# A Nanobody on a UPF0236 Family Transposase-like Protein: Edits at the Interface

The target is a UPF0236 family transposase-like protein from Ligilactobacillus salitolerans, possibly only one domain of it. The binder is a nanobody, which reaches its target mainly through three loops, CDR1, CDR2 and CDR3. Every structure and every binding result here is computed; none has been measured in a laboratory.

Target sequence: MNNIVAELVKILKSESSLLKKGQQINAFFVSLARQAISLALTQLDDELAQEKSQNQIHQKKQRTILTAFGEISYVRRYYRT
Starting binder sequence: QVQLQESGGGLVQAGDSLRLSCTTSGSTSGIVLMGWFRQAPGEEREFGASIMRVAPPKYADSVKGRFTISRDNAKNTVYLQMNSLKAEDTAVYYCAASLAYPGREPELYNYWGQGTQVTVSS

The binder covers two neighbouring surfaces of the target. One is helical and includes Leu32, Arg34, Gln35, Ala36, Ser38 and Leu39. The other is made of strands and includes Lys60, Gln62, Glu71, Ser73, Tyr74 and Val75. In the starting model, CDR1 and CDR2 lie over the helical side, where binder Val32, Arg53 and Val54 all meet target Gln35. CDR3 spans both: its Tyr101 reaches the helix, while Ala100, Leu108 and Asn110 face the strands. Numbers run sequentially along each chain, so they may differ from antibody numbering schemes.

Each variant is compared with the baseline, the best design so far. The baseline changes only when a variant is predicted to beat it.

1. Is the G30A/Y101W variant going to bind the target worse? Prediction: Yes, worse; the baseline stays as it is. In CDR1, Gly30 only brushes target Arg34. In CDR3, the Tyr101 side chain hydrogen-bonds to the backbone of Gln35 and packs against Ser38 and Leu39. The variant has no reliable modelled pose, so its new contacts are unknown. Trp is bulkier than Tyr and lacks its hydroxyl, which may cost that hydrogen bond, but the two edits are not separated.

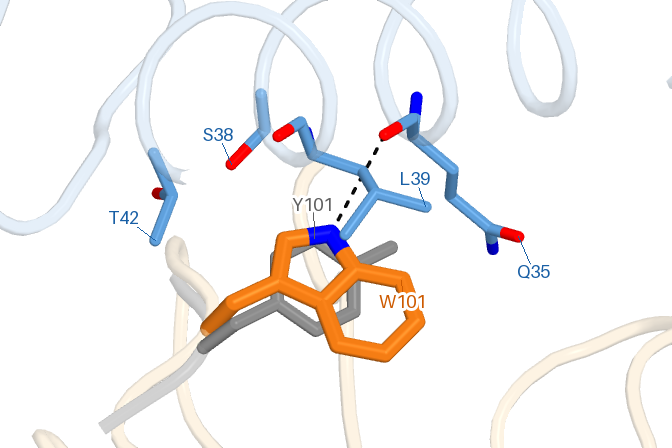
Close-up of Y101W, old side chain gray and new one orange, with target Gln35, Ser38, Leu39 and Thr42 in blue. The close-ups each come from a single predicted structure, whose polar contacts are dashed; the text follows the consensus of the predictions, so the two can differ.

2. True or false: V54T/N110A would boost the binder's affinity for the target. Prediction: False; affinity goes down, by a large margin, and neither edit is kept. Val54 in CDR2 packs on target Gln35, Ala36 and Leu39, and Asn110 in CDR3 hydrogen-bonds to Gln62. The model finds no dependable placement for the variant. Ala cannot form a side-chain hydrogen bond, and Thr is more polar than Val, so either edit could plausibly contribute.

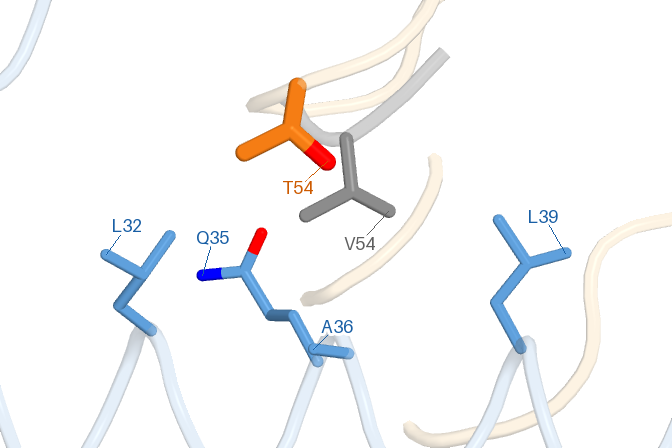
Close-up of V54T, laid onto the earlier design's pose, with target Leu32, Gln35, Ala36 and Leu39.

3. Tighter or looser binding after G30A/S98G? Prediction: Looser; the baseline is unchanged. Both residues sit at the edge of the contact, Gly30 lightly touching target Arg34 and Ser98 lightly touching Gln62. With no trustworthy pose for the variant, the contacts do not explain the loss. One possibility is that Gly98 makes CDR3 more flexible.

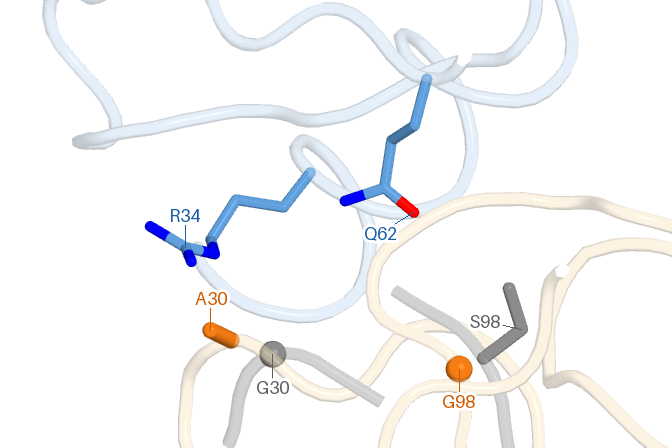
Close-up of G30A and S98G, with target Arg34 and Gln62.

4. For my report I need a short answer, if you would be so kind: what is the expected effect of Y101P/N110H on binding? Prediction: Expected to diminish binding, so the baseline stands. Both edits fall in CDR3 and replace hydrogen-bonding residues: Tyr101 bonds to the backbone of target Gln35, Asn110 to Gln62. The variant's pose is too uncertain to read. Pro has no side-chain group for hydrogen bonding, which may explain part of the loss, though His110 could share the blame.

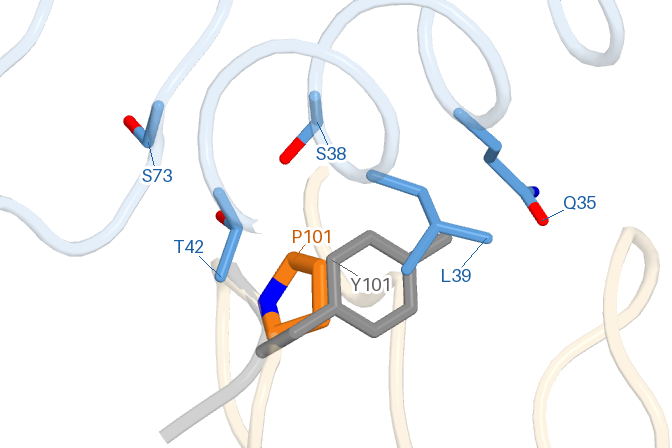
Close-up of Y101P, with target Gln35, Ser38, Leu39, Thr42 and Ser73.

5. Does the binder bind the target better with G30E/S98Y? Prediction: No, far worse, and the baseline remains. Gly30 and Ser98 start with only slight contacts, to target Arg34 and Gln62 respectively. Both become much larger, and the model no longer commits to one pose. Added bulk is a possible cause; a negative Glu near positive Arg34 might have seemed helpful, so charge alone does not account for the result.

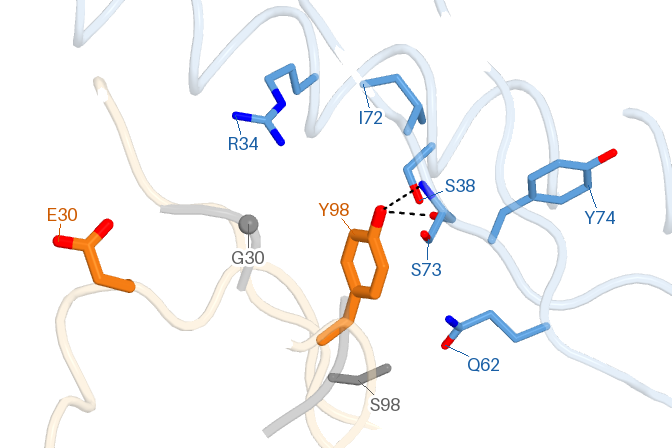
Close-up of S98Y and G30E, with target Arg34, Ser38, Gln62, Ile72, Ser73 and Tyr74.

6. Characterise the effect of S29G/R53D on binding to the target. Prediction: Favourable: binding improves greatly, and both edits join the baseline. In CDR2, Arg53 packs on target Phe28, Leu32 and Gln35. Asp53 gives up Phe28 but hydrogen-bonds to Gln35 through both its side chain and its backbone. In CDR1, position 29 still only grazes Arg34. The new polar pairing with Gln35 is a likely reason, although the share due to Gly29 is unknown. Tyr101 loses its bond to the Gln35 backbone, so the gain comes despite a cost.

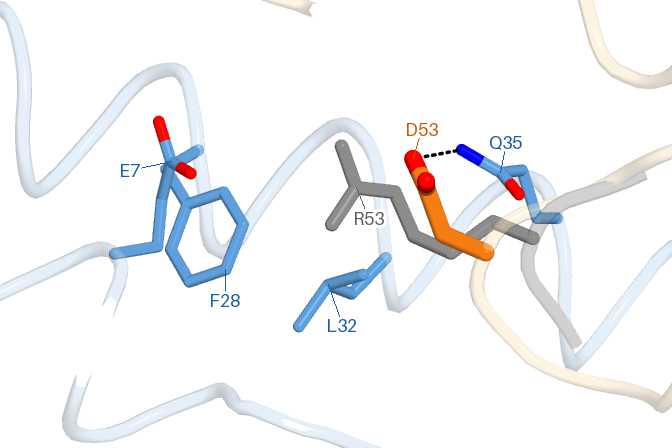
Close-up of R53D, with target Glu7, Phe28, Leu32 and Gln35.

7. Is the L99S/A100L variant going to bind the target worse? Prediction: Yes, much worse; neither edit is retained. In CDR3, Leu99 lightly touches target Ser38, Gln62 and Ser73, and Ser99 keeps only Ser73. Ala100 packs on Gln62, Ser73 and Tyr74, while the larger Leu100 keeps only Gln62. Nearby, Glu105 loses its salt bridge with Lys60, and Leu108 its packing there. Leu100 may be too big for the space Ala fills, but the edits came together.

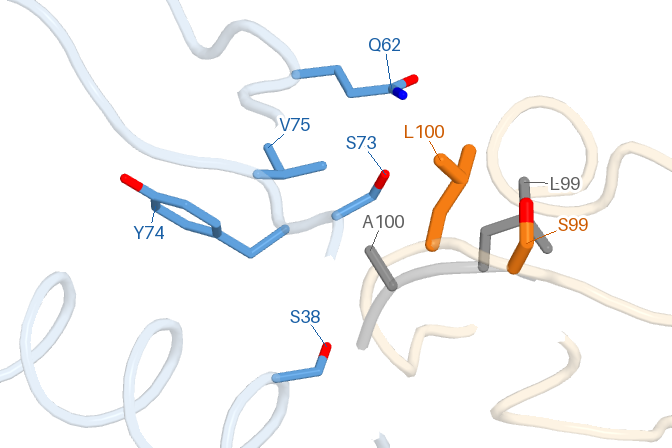
Close-up of A100L and L99S, with target Ser38, Gln62, Ser73, Tyr74 and Val75.

8. True or false: G30S/L99K would boost the binder's affinity for the target. Prediction: False; affinity stays about level, and the baseline is kept. Ser30 touches target Arg34 as lightly as Gly30 did. Lys99 makes the same light contacts as Leu99, with Ser38, Gln62 and Ser73. Little changes at either position, which fits the flat result.

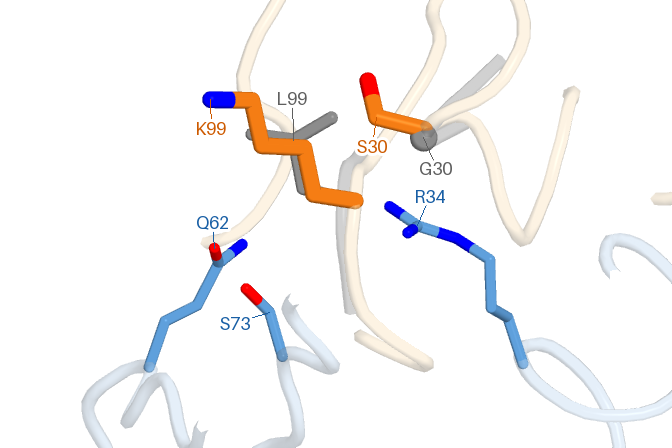
Close-up of L99K and G30S, with target Arg34, Gln62 and Ser73.

9. Tighter or looser binding after V32Q/L108Y? Prediction: Looser, by a wide margin; the baseline holds. Val32 in CDR1 packs on target Gln35 and Ser38. Gln32 gains a hydrogen bond to the Gln35 backbone and touches Arg34, but leaves Ser38. In CDR3, Tyr108 still packs on Lys60 and Val75, yet the backbone bond from position 108 to Gln62 disappears. The added polar contacts apparently do not repay what is lost.

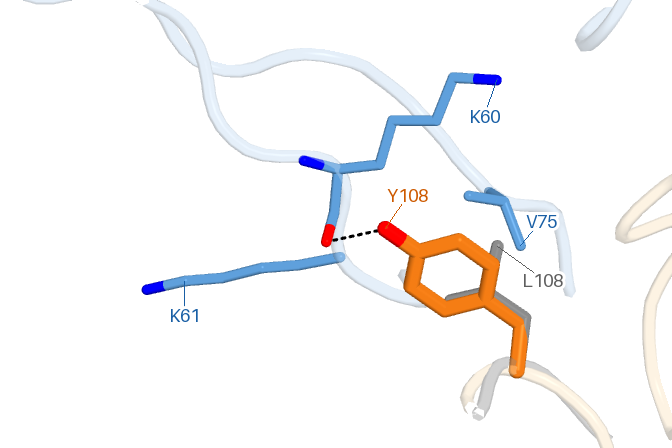
Close-up of L108Y, with target Lys60, Lys61 and Val75.

10. For my report I need a short answer, if you would be so kind: what is the expected effect of G29W/V32N on binding? Prediction: Expected to diminish binding; the baseline is not updated. Trp29 packs on target Arg34, where Gly29 barely reached. Asn32 keeps Gln35 and exchanges packing on Ser38 for a hydrogen bond. Meanwhile, Met52 in CDR2 loses Gln35 and Leu39, and Val54 loses Ala36. The bulky Trp may shift the loops, so that local gains cost contacts elsewhere.

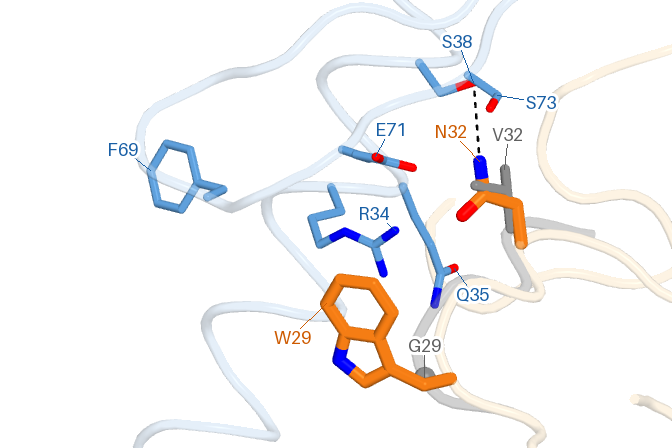
Close-up of V32N and G29W, with target Arg34, Gln35, Ser38, Phe69, Glu71 and Ser73.

11. Does the binder bind the target better with E105D/N110D? Prediction: Yes, better, and both edits are carried forward. In CDR3, Asp110 keeps the hydrogen bond to target Gln62 that Asn110 made. Asp105, one carbon shorter than Glu, loses the salt bridge with Lys60. Gly29 gains a backbone hydrogen bond to Arg34, but the contacts do not clearly explain the improvement.

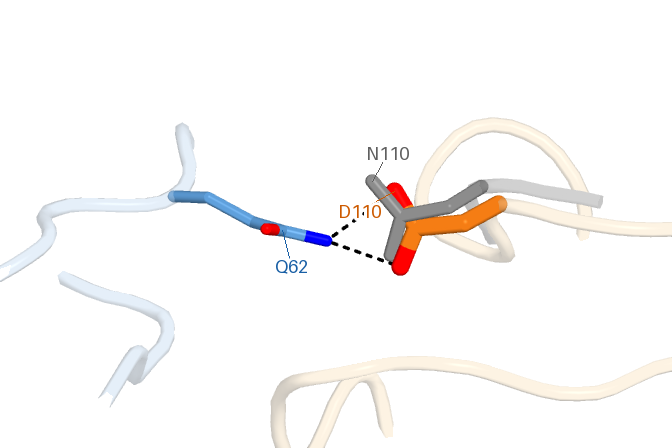
Close-up of N110D, with target Gln62.

12. Characterise the effect of G30K/L99I on binding to the target. Prediction: Favourable: binding improves, and both edits enter the baseline. Lys30 packs on target Arg34 and forms a salt bridge with Glu71, where Gly30 had only a faint contact. Ile99 packs on Gln62 and Ser73, while Leu99 only skimmed Ser73. The new pairing of opposite charges is a plausible contributor, but the edits are not tested apart.

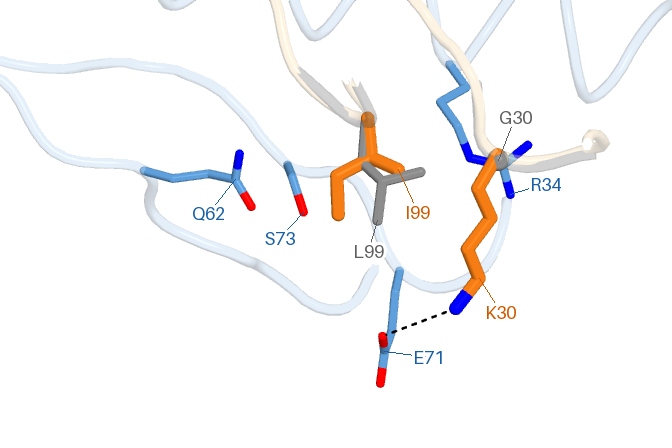
Close-up of L99I and G30K, with target Arg34, Gln62, Glu71 and Ser73.

13. Is the G29S/V32L variant going to bind the target worse? Prediction: Yes, far worse, so the baseline persists. Ser29 loses the backbone hydrogen bond to target Arg34. Leu32 still packs on Arg34 and Gln35 but no longer on Ser38, and Tyr101 drops its backbone bond to Ser38. Leu is slightly larger than Val, and that may be enough to disturb a close fit.

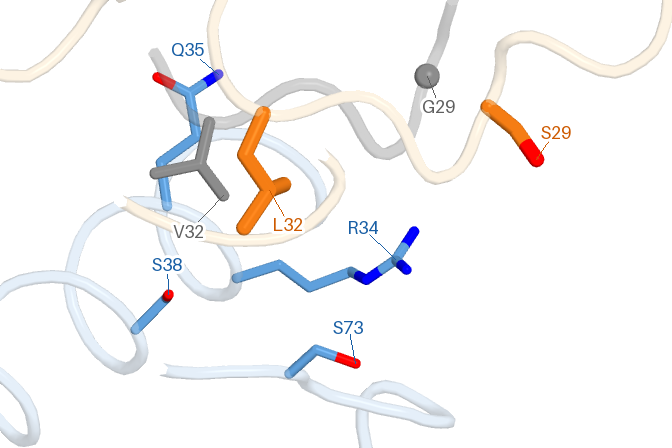
Close-up of V32L and G29S, with target Arg34, Gln35, Ser38 and Ser73.

14. True or false: I99L/L108F would boost the binder's affinity for the target. Prediction: False; affinity goes down, and the edits are dropped. Leu99 only grazes target Ser73, losing Ile99's packing on Gln62. Phe108 keeps Lys60 and Val75 and adds Lys61, but Asp110 loses its hydrogen bond to Gln62. The larger aromatic ring may unsettle CDR3, though either edit could be responsible.

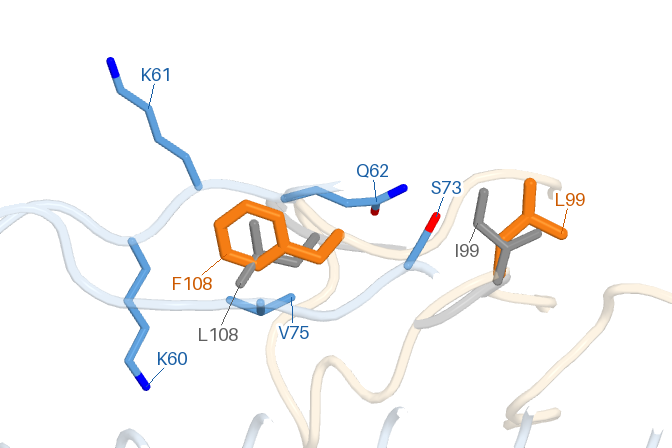
Close-up of L108F and I99L, with target Lys60, Lys61, Gln62, Ser73 and Val75.

15. Tighter or looser binding after A100E/L108W? Prediction: Much looser; the baseline survives. Ala100 packs on target Gln62, Ser73 and Tyr74, and Leu108 on Lys60 and Val75. No believable pose emerges for the variant. Both replacements are much larger, so crowding is a reasonable suspicion, but no more than that.

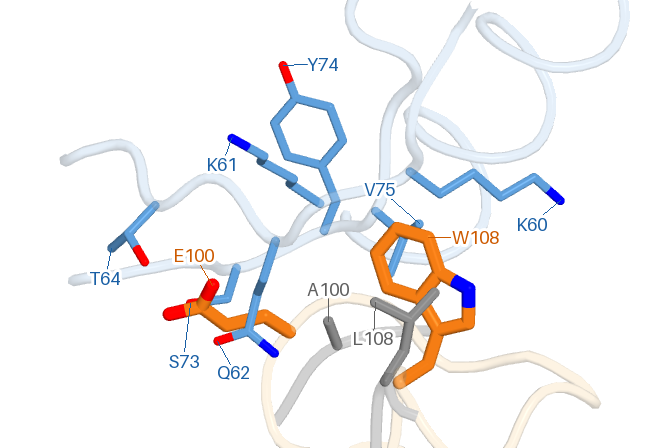
Close-up of A100E and L108W, laid onto the earlier design's pose, with target Lys60, Lys61, Gln62, Thr64, Ser73, Tyr74 and Val75.

16. For my report I need a short answer, if you would be so kind: what is the expected effect of V32I/A100N on binding? Prediction: Expected to diminish binding strongly; the baseline stays put. Ile32 keeps target Gln35 but loses Arg34 and Ser38. Asn100 gains a hydrogen bond to Gln62 and touches Val75, yet Asp110 loses its own bond to Gln62. The extra size at both positions may disrupt the fit.

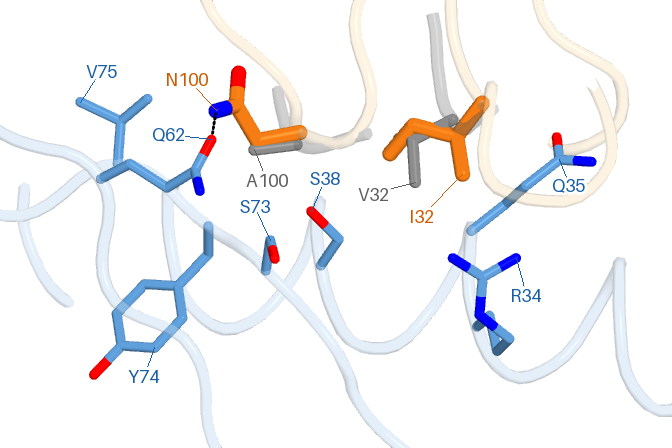
Close-up of A100N and V32I, with target Arg34, Gln35, Ser38, Gln62, Ser73, Tyr74 and Val75.

17. Does the binder bind the target better with G29Y/M52L? Prediction: No, about the same, so neither edit is adopted. Tyr29 keeps the backbone hydrogen bond to target Arg34. Leu52 still packs on Gln35 but lets go of Leu39, while Tyr101 picks up Thr42. These small changes roughly balance, in keeping with the level result.

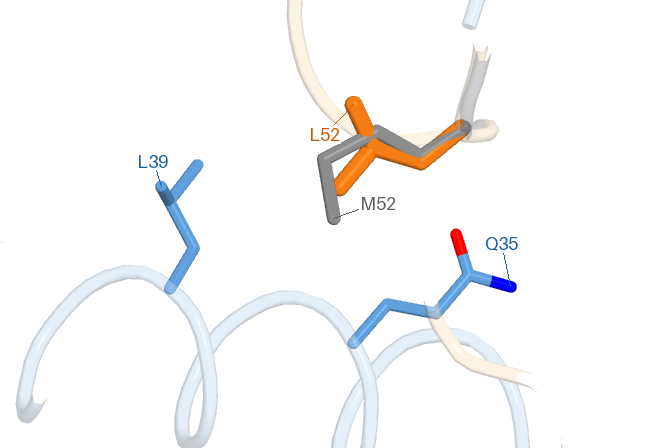
Close-up of M52L, with target Gln35 and Leu39.

The best predicted design is therefore the baseline from variant 12. It carries S29G, G30K, R53D, L99I, E105D and N110D, and is predicted to bind far better than the start.

Final binder sequence: QVQLQESGGGLVQAGDSLRLSCTTSGSTGKIVLMGWFRQAPGEEREFGASIMDVAPPKYADSVKGRFTISRDNAKNTVYLQMNSLKAEDTAVYYCAASIAYPGRDPELYDYWGQGTQVTVSS

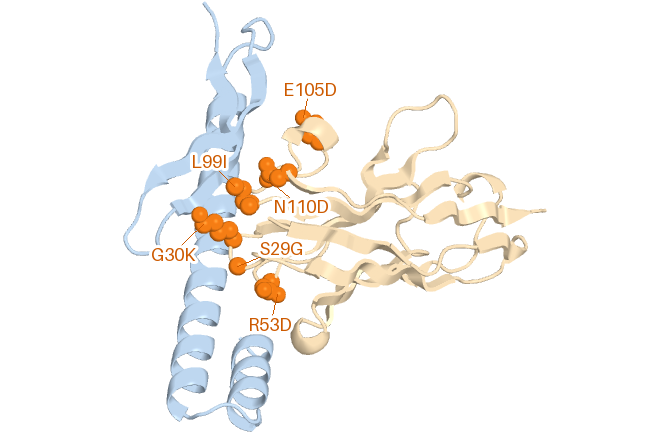
The whole final complex, target pale blue and binder pale orange, with side chains that differ from the start as orange spheres.

What does this target want from a binder? On the helical side, the predictions favor Asp at position 53, hydrogen-bonded to target Gln35, and a small Val at 32, against Gln35 and Ser38. Gln, Asn, Leu and Ile at 32 all come in predicted losers, each alongside another edit. Position 52 appears to accept Met or Leu. Lys30 is favored beside Glu71, while Gly29 does well but is not strictly required, since Tyr29 in company with Leu52 holds level.

On the strand side, the predictions favor a small Ala at 100, facing Gln62, Ser73 and Tyr74; Leu, Glu and Asn there all accompany large predicted losses. Leu108 suits Lys60 and Val75 better than variants carrying Tyr, Phe or Trp. Asp110 keeps a hydrogen bond to Gln62, and Ile99 adds packing nearby. Tyr101 is worth keeping, since the variants with Trp or Pro are predicted to be weaker.

The main things to avoid are extra bulk at 32, 100 and 108, and trusting a new contact without checking what its neighbours lose. Because the edits were made in pairs, these remain leanings of the model rather than proven rules for single residues.